Tuning a minibinder against a DUF1905 domain-containing protein

The binder covered a face of strands, edged by loops and helices, on a DUF1905 domain-containing protein from the Terrabacteria group. It was a helical minibinder of 75 residues with an N-terminal loop. All structures and changes in binding were computed, not measured.

Target: MKFVSQLTVVEADNAGIVVPAEVVDSLNGGKHPKVSVTLNGFTYRSSIASMGGQYLIPCSKARRTEGKLEVDVPYEIEIALDTAPREVEIPEELAAHFAEHPAVKAAWDAMSYSNQLRLVTPALNAKKPETRARNIEKIIAQLAGN

Starting binder: DVEEFFFLSESEEKELAEELFEELRQTALQLGLTNLVRYFEAKFRRAKKGSPERLRFTVLQMIQEFEDFLAKRNQ

Predicted complex (target, then binder):
Amino acid sequence: MKFVSQLTVVEADNAGIVVPAEVVDSLNGGKHPKVSVTLNGFTYRSSIASMGGQYLIPCSKARRTEGKLEVDVPYEIEIALDTAPREVEIPEELAAHFAEHPAVKAAWDAMSYSNQLRLVTPALNAKKPETRARNIEKIIAQLAGN
Amino acid sequence: DVEEFFFLSESEEKELAEELFEELRQTALQLGLTNLVRYFEAKFRRAKKGSPERLRFTVLQMIQEFEDFLAKRNQ
């Protein structure tokens, strides 16, 4: 779904992308439409929420900065239903460990998306191989109960 | 012309917002981020004075803020 719209200030630091009602209806995303949003060459995952007779997609200040997005400026916006499960990127070293250790994998699968993201982000962002390896060892130790 | 796209009553909006906030709060507490927890609690308390829709929108924004904070902290 493509449309032209803008971000509006909701309150102080809160802003959202205004989504036309016909776009929301065409998505048919249920009670809590989860979407992938692209504008100004920037893509992020979010939800559509109603407020004050409008439909808005929240967009944090950090995301507005990253996307170089300004409020009250028209953008060509593309949205799609995000029907895929939310999954974190798993470092290949950790995935290899999971293949050999089903109990560790089960502990990982039992964790929430937020906790999985918290654990892997240091390893995924590590620039040095030794830092990456150390962070992966910490994840494995925590999942094993150490 | 009818808001039939909303499947949430006011009570459902409030219940969802409170559930999402509690998950956010617990995750931040487990990480020892007590200053961030206080920030989120103050923001939630302020938004709770408004409509359930405002409360939910504010919590969704706070979740984005938390994700952004974690991404920057680990760099």
């Amino acid at each position: 779904m493509k449309f032209v719209s803008q971000l509006t200030v909701v309150e102080a630091d809160n802003a959202g992308i205004v989504v036309p009602a016909e776009v929301v209806d065409s998505l048919n995303g249920g009670k809590h439409p989860k979407v992938s949003v692209t504008l100004n060459g920037f893509t992020y995952r979010s939800s559509i929420a109603s407020m004050g007779g409008q439909y808005l997609i929240p967009c944090s200040k950090a995301r507005r900065t990253e996307g170089k997005l300004e409020v009250d400026v028209p953008y060509e916006i593309e949205i799609a239903l995000d029907t895929a499960p939310r999954e974190v990127e798993i470092p290949e070293e950790l995935a290899a460990h999971f293949a050999e250790h089903p109990a560790v994998k089960a502990a990982w699968d039992a964790m929430s998306y937020s906790n999985q993201l918290r654990l892997v982000t240091p390893a995924l962002n590590a620039k040095k191989p030794e830092t990456r390896a150390r962070n992966i060892e910490k994840i494995i130790a925590q999942l094993a109960g150490n | 012309d009818v808001e039939e796209f909303f499947f949430l009553s006011e009570s459902e909006e409030k219940e969802l917002a409170e559930e999402l906030f509690e998950e956010l709060r617990q995750t931040a507490l487990q990480l020892g981020l007590t200053n961030l927890v206080r920030y989120f609690e103050a923001k939630f308390r302020r938004a709770k004075k408004g409509s359930p829709e405002r409360l939910r929108f504010t919590v969704l924004q706070m979740i984005q803020e938390f994700e952004d904070f974690l991404a920057k902290r680990n760099q």

Round 1 changed E to N at position 3 and F to K at position 5, and predicted recognition of the target was better. Both sat in the binder's loop, where position 3 still lacked a steady partner and position 5 went from grazing target G30 to grazing K31. Binder L70 also reached target L117, but the local contacts explained little. This became the working design.

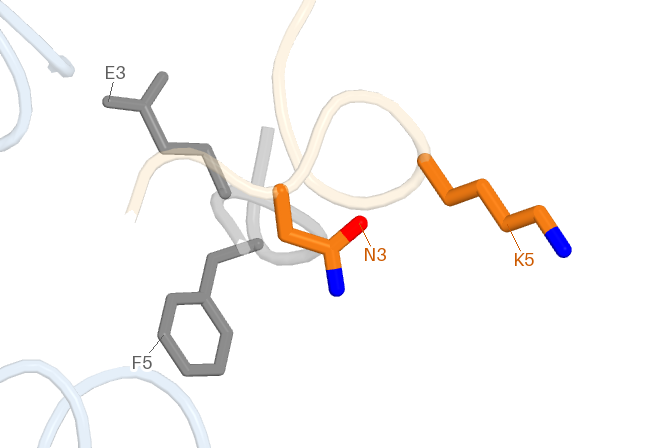
E to N at position 3 and F to K at position 5, old side chains gray and new orange, with no target residue (otherwise blue) near enough to draw. Dashes in these pictures mark polar contacts in a single prediction; a bond that most other predictions lack is treated as absent in the text.

In round 2, E to V at position 12 and R to Q at position 56, taken together, appeared to disfavor predicted binding. Binder E12 had brushed target K31, and R56 had rested on target A49. The variant could not be placed reliably, leaving the cause unclear.

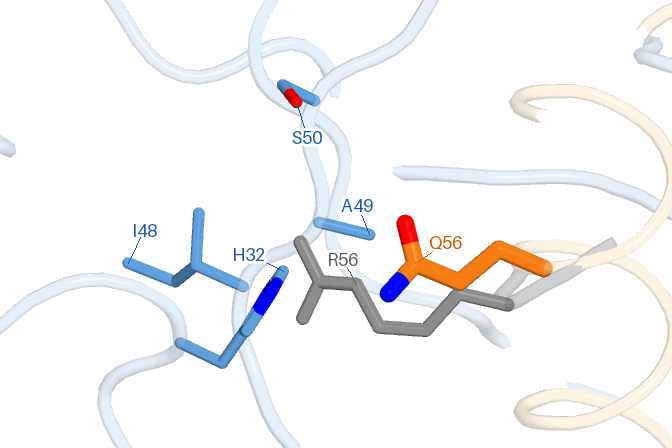
R to Q at position 56, with target H32, I48, A49 and S50.

Round 3 paired E to I at position 67 with N to M at position 74, and the expected effect on affinity was strongly detrimental. In the binder's third helix, E67 had formed salt bridges with target R63 and R86, and N74 had met target L124. No dependable pose emerged, but isoleucine cannot pair with arginine charges, a plausible cost.

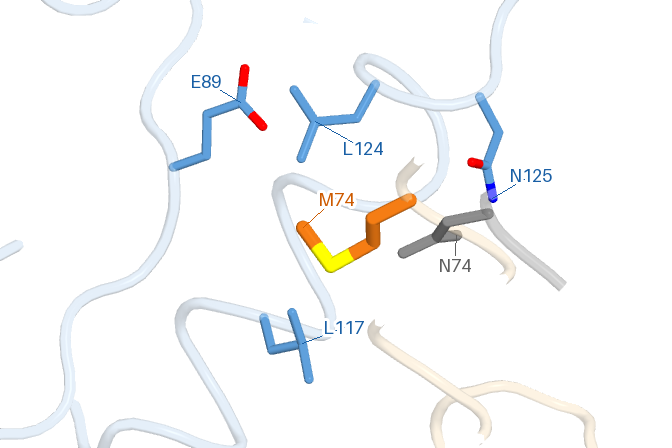
N to M at position 74, with target E89, L117, L124 and N125.

The round 4 variant, with E to L at position 53, R to N at position 54 and N to M at position 74, greatly underperformed the working design in modelled binding. Its placement was uncertain. It gave up the binder side chains that had hydrogen-bonded to target S50 (E53) and paired with target E11 (R54), though no single mutation could be blamed.

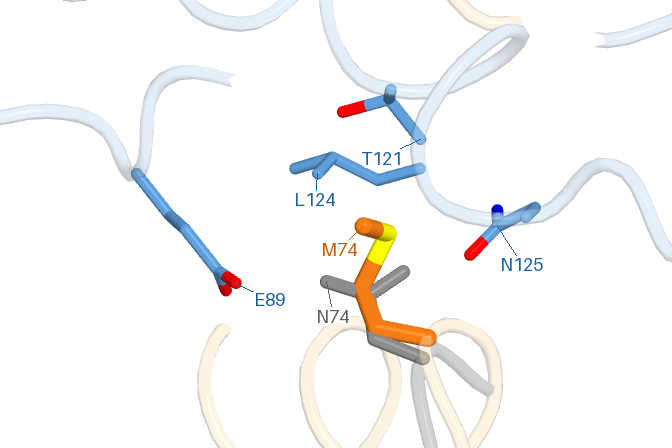
N to M at position 74, overlaid on the earlier pose beside target E89, T121, L124 and N125.

Round 5 evaluated F to V at position 7, Q to A at position 30 and T to I at position 58, which together helped predicted binding. The smaller V7 only skimmed target S50 and Y55, where phenylalanine had packed, while neighboring F6 gained target N28 and G30, perhaps because the loop could resettle. Binder A30 kept the contact with target R118, and I58 lightly met target E11 as well as N14. All three were carried forward.

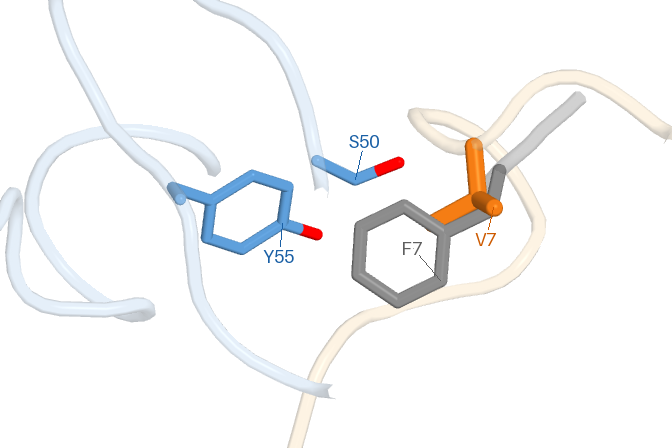
F to V at position 7, with target S50 and Y55.

With D to E at position 1 and L to Y at position 60, in round 6, predicted recognition was poorer. Binder position 1 stayed peripheral. Y60 kept leucine's packing against target S47 and P58 and hydrogen-bonded to H32, but binder D68 lost its bonds to target S60 and R63. The larger ring may have displaced the third helix.

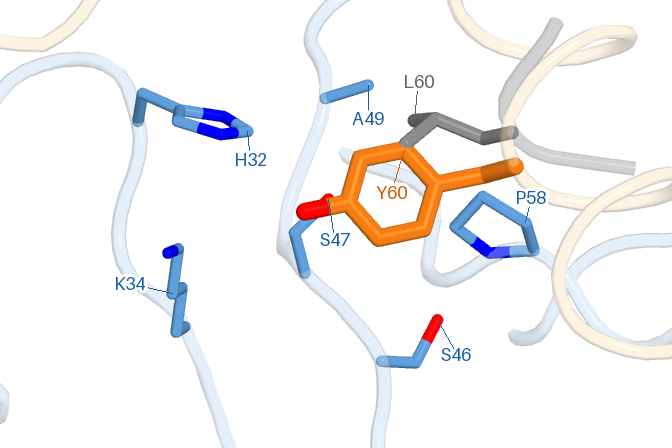
L to Y at position 60, with target H32, S46, S47 and P58.

Taken as a set, round 7's V to K at position 2, E to M at position 13 and E to D at position 23 appeared to disfavor computed binding sharply. Binder positions 13 and 23 kept their contacts, but K2 lost valine's seat on target G53, Q54 and Y55. That patch probably suited a compact nonpolar side chain.

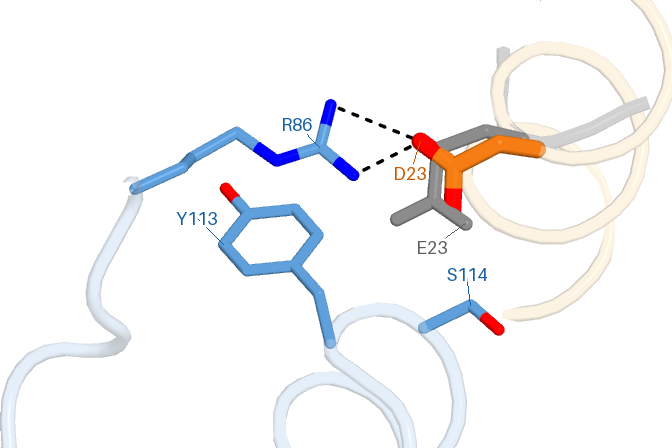
E to D at position 23, with target R86, Y113 and S114.

For round 8, K to Y at position 5 with V to I at position 7, the predicted effect on affinity was very detrimental. Binder Y5 lost lysine's hydrogen bond to target N28, I7 had no lasting contact, and F6 left target D25 and N28. The loop seemed to have loosened.

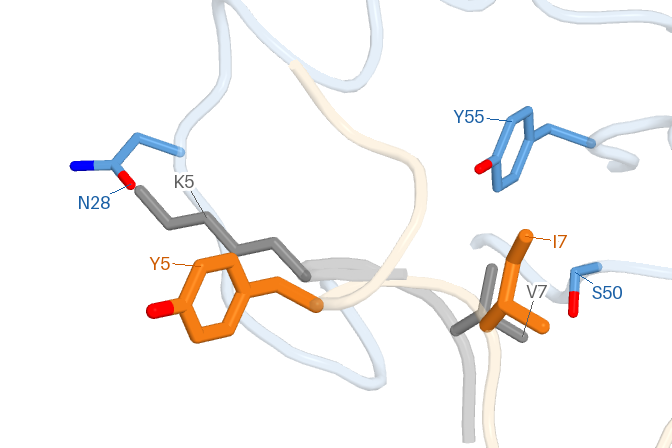
K to Y at position 5 and V to I at position 7, with target N28, S50 and Y55.

In round 9, E to R at position 13 with L to F at position 31 fell far short of the working design in predicted binding. Binder R13 lost a faint contact with target S50, and position 31 moved from target L117 to T121 and P122. Binder F6 again left target D25 and N28, suggesting that first-helix mutations could disturb the loop.

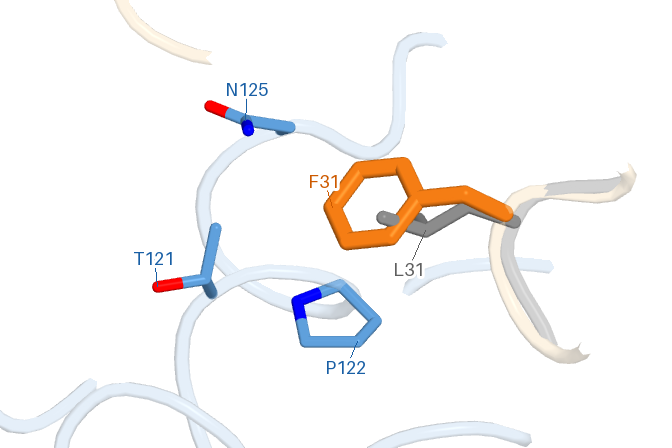
L to F at position 31, old binder overlaid on the new pose, with target T121, P122 and N125.

Round 10 tested E to K at position 12 and E to S at position 53, which badly hurt modelled binding. The charge reversal broke a salt bridge with target K31. The short serine still touched target M51 but lost the hydrogen bond to the G52 backbone. Either loss could have contributed.

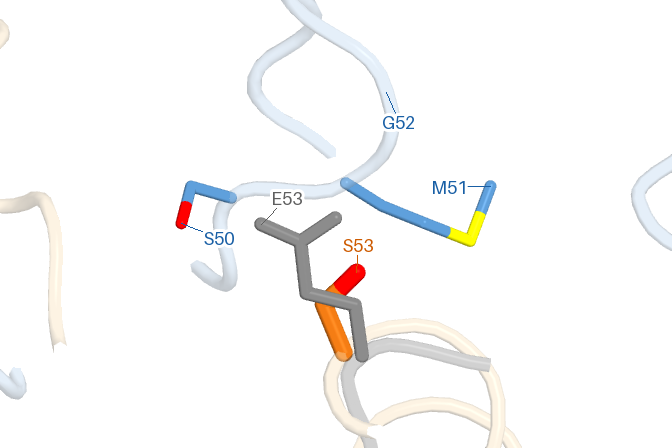
E to S at position 53, with target S50, M51 and G52.

In the round 11 variant, F to Y at position 6 with Q to A at position 61, predicted recognition was better. Binder Y6 retained the ring's packing on target V24, D25, N28, G30 and Y55 and added hydrogen bonds to D25 and N28. Binder A61 largely withdrew from target N14, and E12 lost its salt bridge. The new hydroxyl was the likelier benefit, though untested alone. Both mutations were kept.

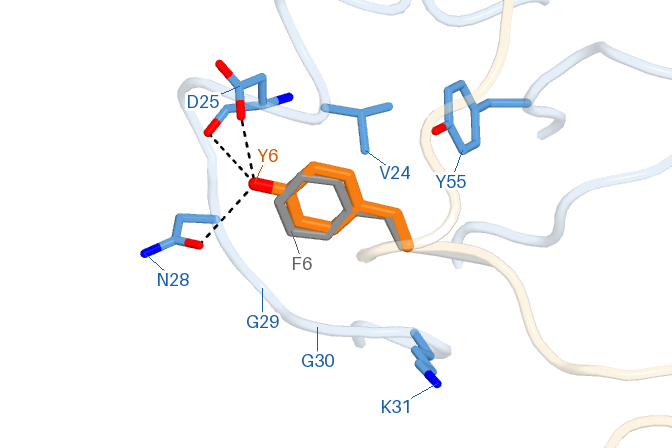
F to Y at position 6, with target V24, D25, N28, G30 and Y55.

Together, E to R at position 12 and F to V at position 57, in round 12, appeared to disfavor predicted binding heavily. Binder E12 had only grazed target K31, whereas F57 had nestled among target V10, M51, L56 and P58. Valine was probably too small for that hydrophobic patch, although there was no trustworthy pose to check.

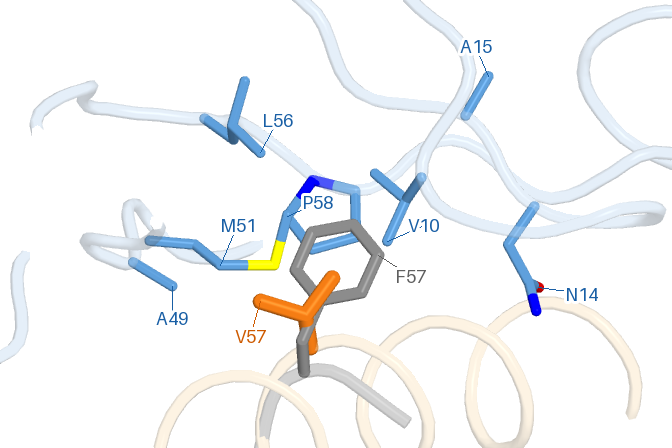
F to V at position 57, with target V10, M51, L56 and P58.

Round 13 combined F to L at position 57 and L to Q at position 60, with a severely detrimental expected effect on affinity. Both original residues had leaned on target P58. The pose was again unresolved, but a smaller side chain and a polar one would presumably cover that nonpolar surface less well.

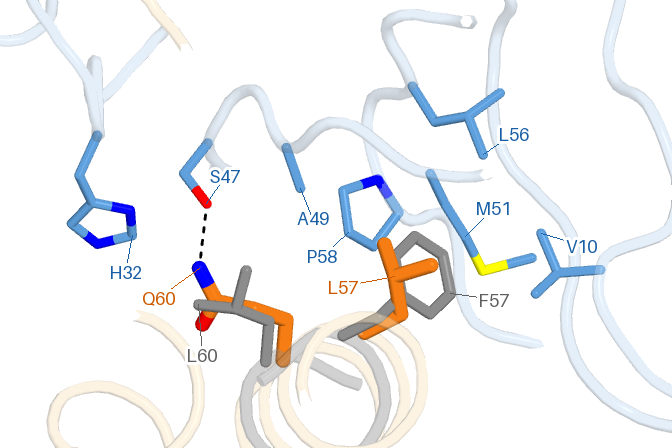
F to L at position 57 and L to Q at position 60, with target V10, M51, L56 and P58.

With R to Y at position 56 and D to S at position 68, predicted binding in round 14 paralleled that of the working design. Binder Y56 stayed on target A49 and added a hydrogen bond to H32. Binder S68 traded aspartate's contacts with target S60, A62 and R63 for a hydrogen bond to E66. Gains and losses may have balanced, and the pair was not adopted.

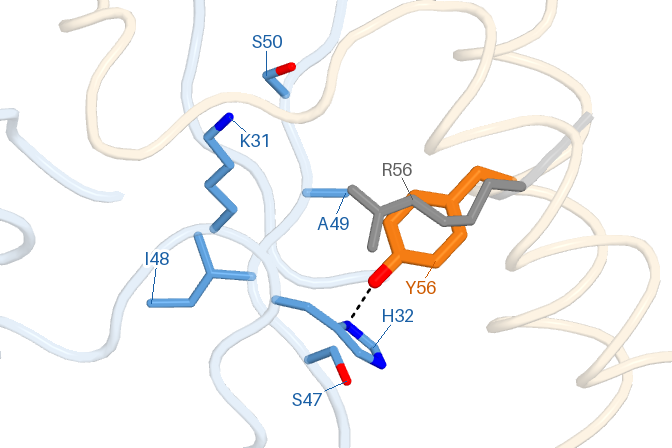
R to Y at position 56, with target residues including H32 and A49.

Round 15 assessed L to K at position 60 and A to M at position 61, which greatly hurt computed binding. Binder K60 remained against target P58, and M61 spread over target N14, P58, C59 and S60, far beyond alanine's reach. Burying a charge or crowding the interface might have outweighed the extra contact.

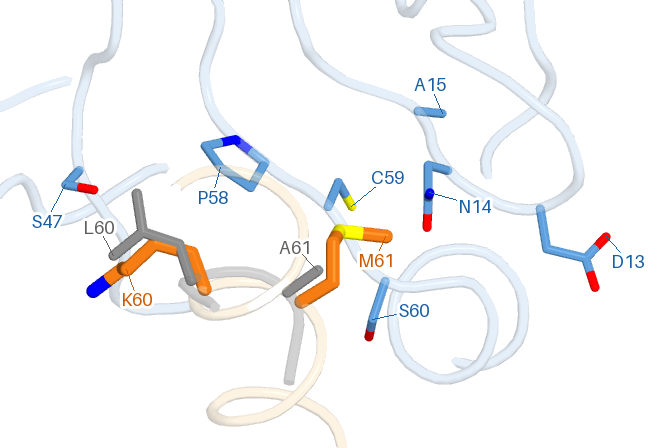
L to K at position 60 and A to M at position 61, with target N14, P58, C59 and S60.

Round 16 introduced K to Y at position 5, E to L at position 53 and Q to D at position 64, and predicted recognition was much poorer. The shorter D64 gained a salt bridge with target R63 but lost glutamine's hydrogen bonds to the P58 and S60 backbone. Binder Y5 and L53 forfeited bonds to target N28 and G52, respectively, and binder V2 left its patch, so the cost may have been shared.

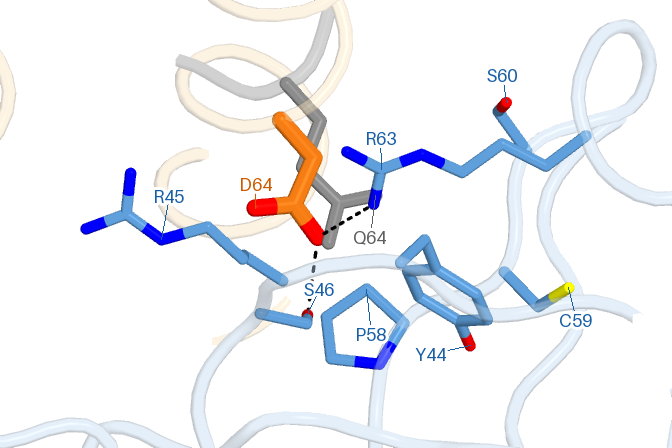
Q to D at position 64, with target S46, P58, S60 and R63.

As a pair, E to D at position 4 and K to E at position 5, in round 17, appeared to disfavor modelled binding strongly. Binder position 4 lost only a glancing contact with target K31. Like tyrosine before it, E5 failed to hydrogen-bond to target N28, which pointed to a role for the lysine.

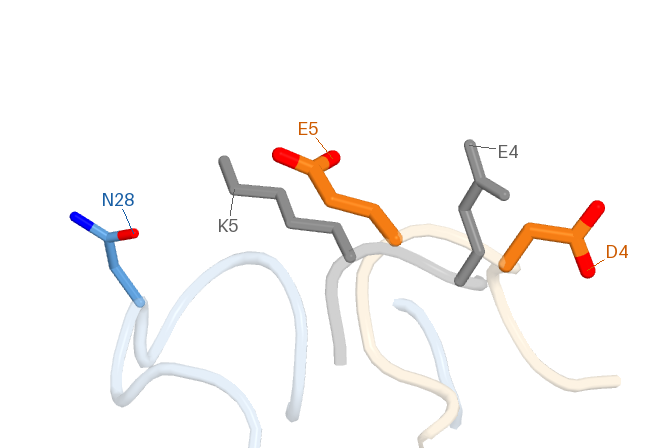
E to D at position 4 and K to E at position 5, with target N28.

In round 18, the predicted effect on affinity of L to V at position 8 and I to D at position 58 was highly detrimental. Binder V8 kept target K31 and added H32, while Y6 lost its bond to target N28. Binder D58 abandoned isoleucine's packing on target E11, possibly through repulsion between the acids.

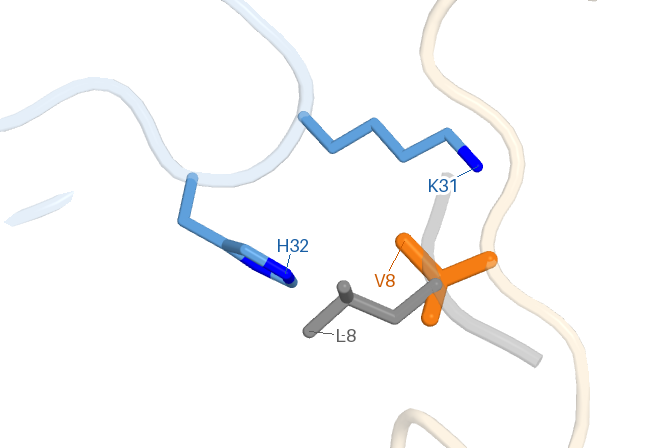
L to V at position 8, with target K31 and H32.

The round 19 variant, R to M at position 54 with D to S at position 68, far outperformed the working design in predicted binding. Binder M54 replaced a salt bridge to target E11 with packing on V10, E11 and M51. As in round 14, S68 bonded to target E66, and binder Q64 gained contacts with target Y44 and S60. Since that round was neutral, wider hydrophobic cover by methionine was the likelier cause, though neither mutation was isolated. Both were kept.

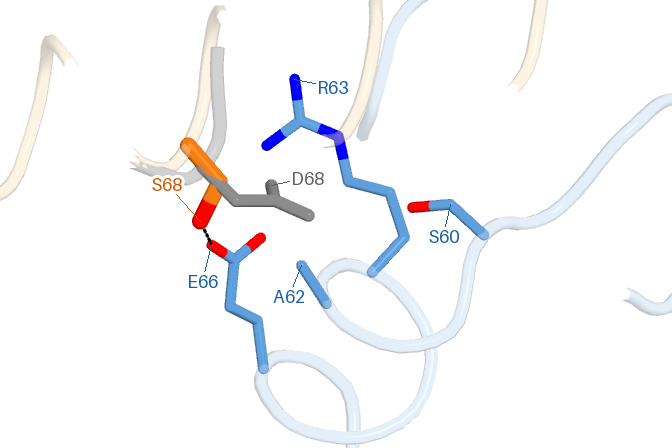
D to S at position 68, with target S60, A62, R63 and E66.

This design was the best overall, predicted to bind far better than the starting binder and with a confidently modelled interface.

Final binder: DVNEKYVLSESEEKELAEELFEELRQTALALGLTNLVRYFEAKFRRAKKGSPEMLRFIVLAMIQEFESFLAKRNQ

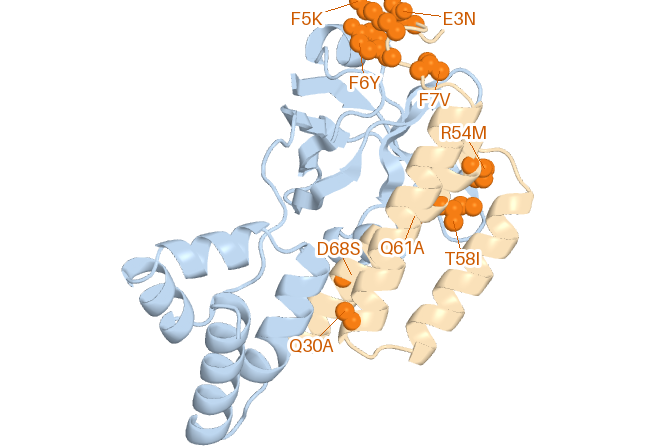
The final complex, target pale blue and binder pale orange, with side chains that differ from the start as orange spheres.

The predictions favored a third helix that laid nonpolar side chains across the target's strands: M54, an aromatic F57 and L60 over the patch formed by target V10, M51, L56 and P58, with I58 and a small A61 alongside. Further along they favored polar residues, with Q64 reaching the target backbone, an acidic E67 facing target R63 and S68 meeting target E66. In the binder's loop they favored a compact V2 on target Y55, and K5 and Y6 as hydrogen-bond donors near target N28 and D25.

They disfavored variants that shrank binder position 57, put charge at 58, replaced leucine at 60 with bulkier or polar residues, removed the glutamates at 12, 53 or 67, or loosened the loop. Because mutations always came in groups, each of these preferences remained an inference.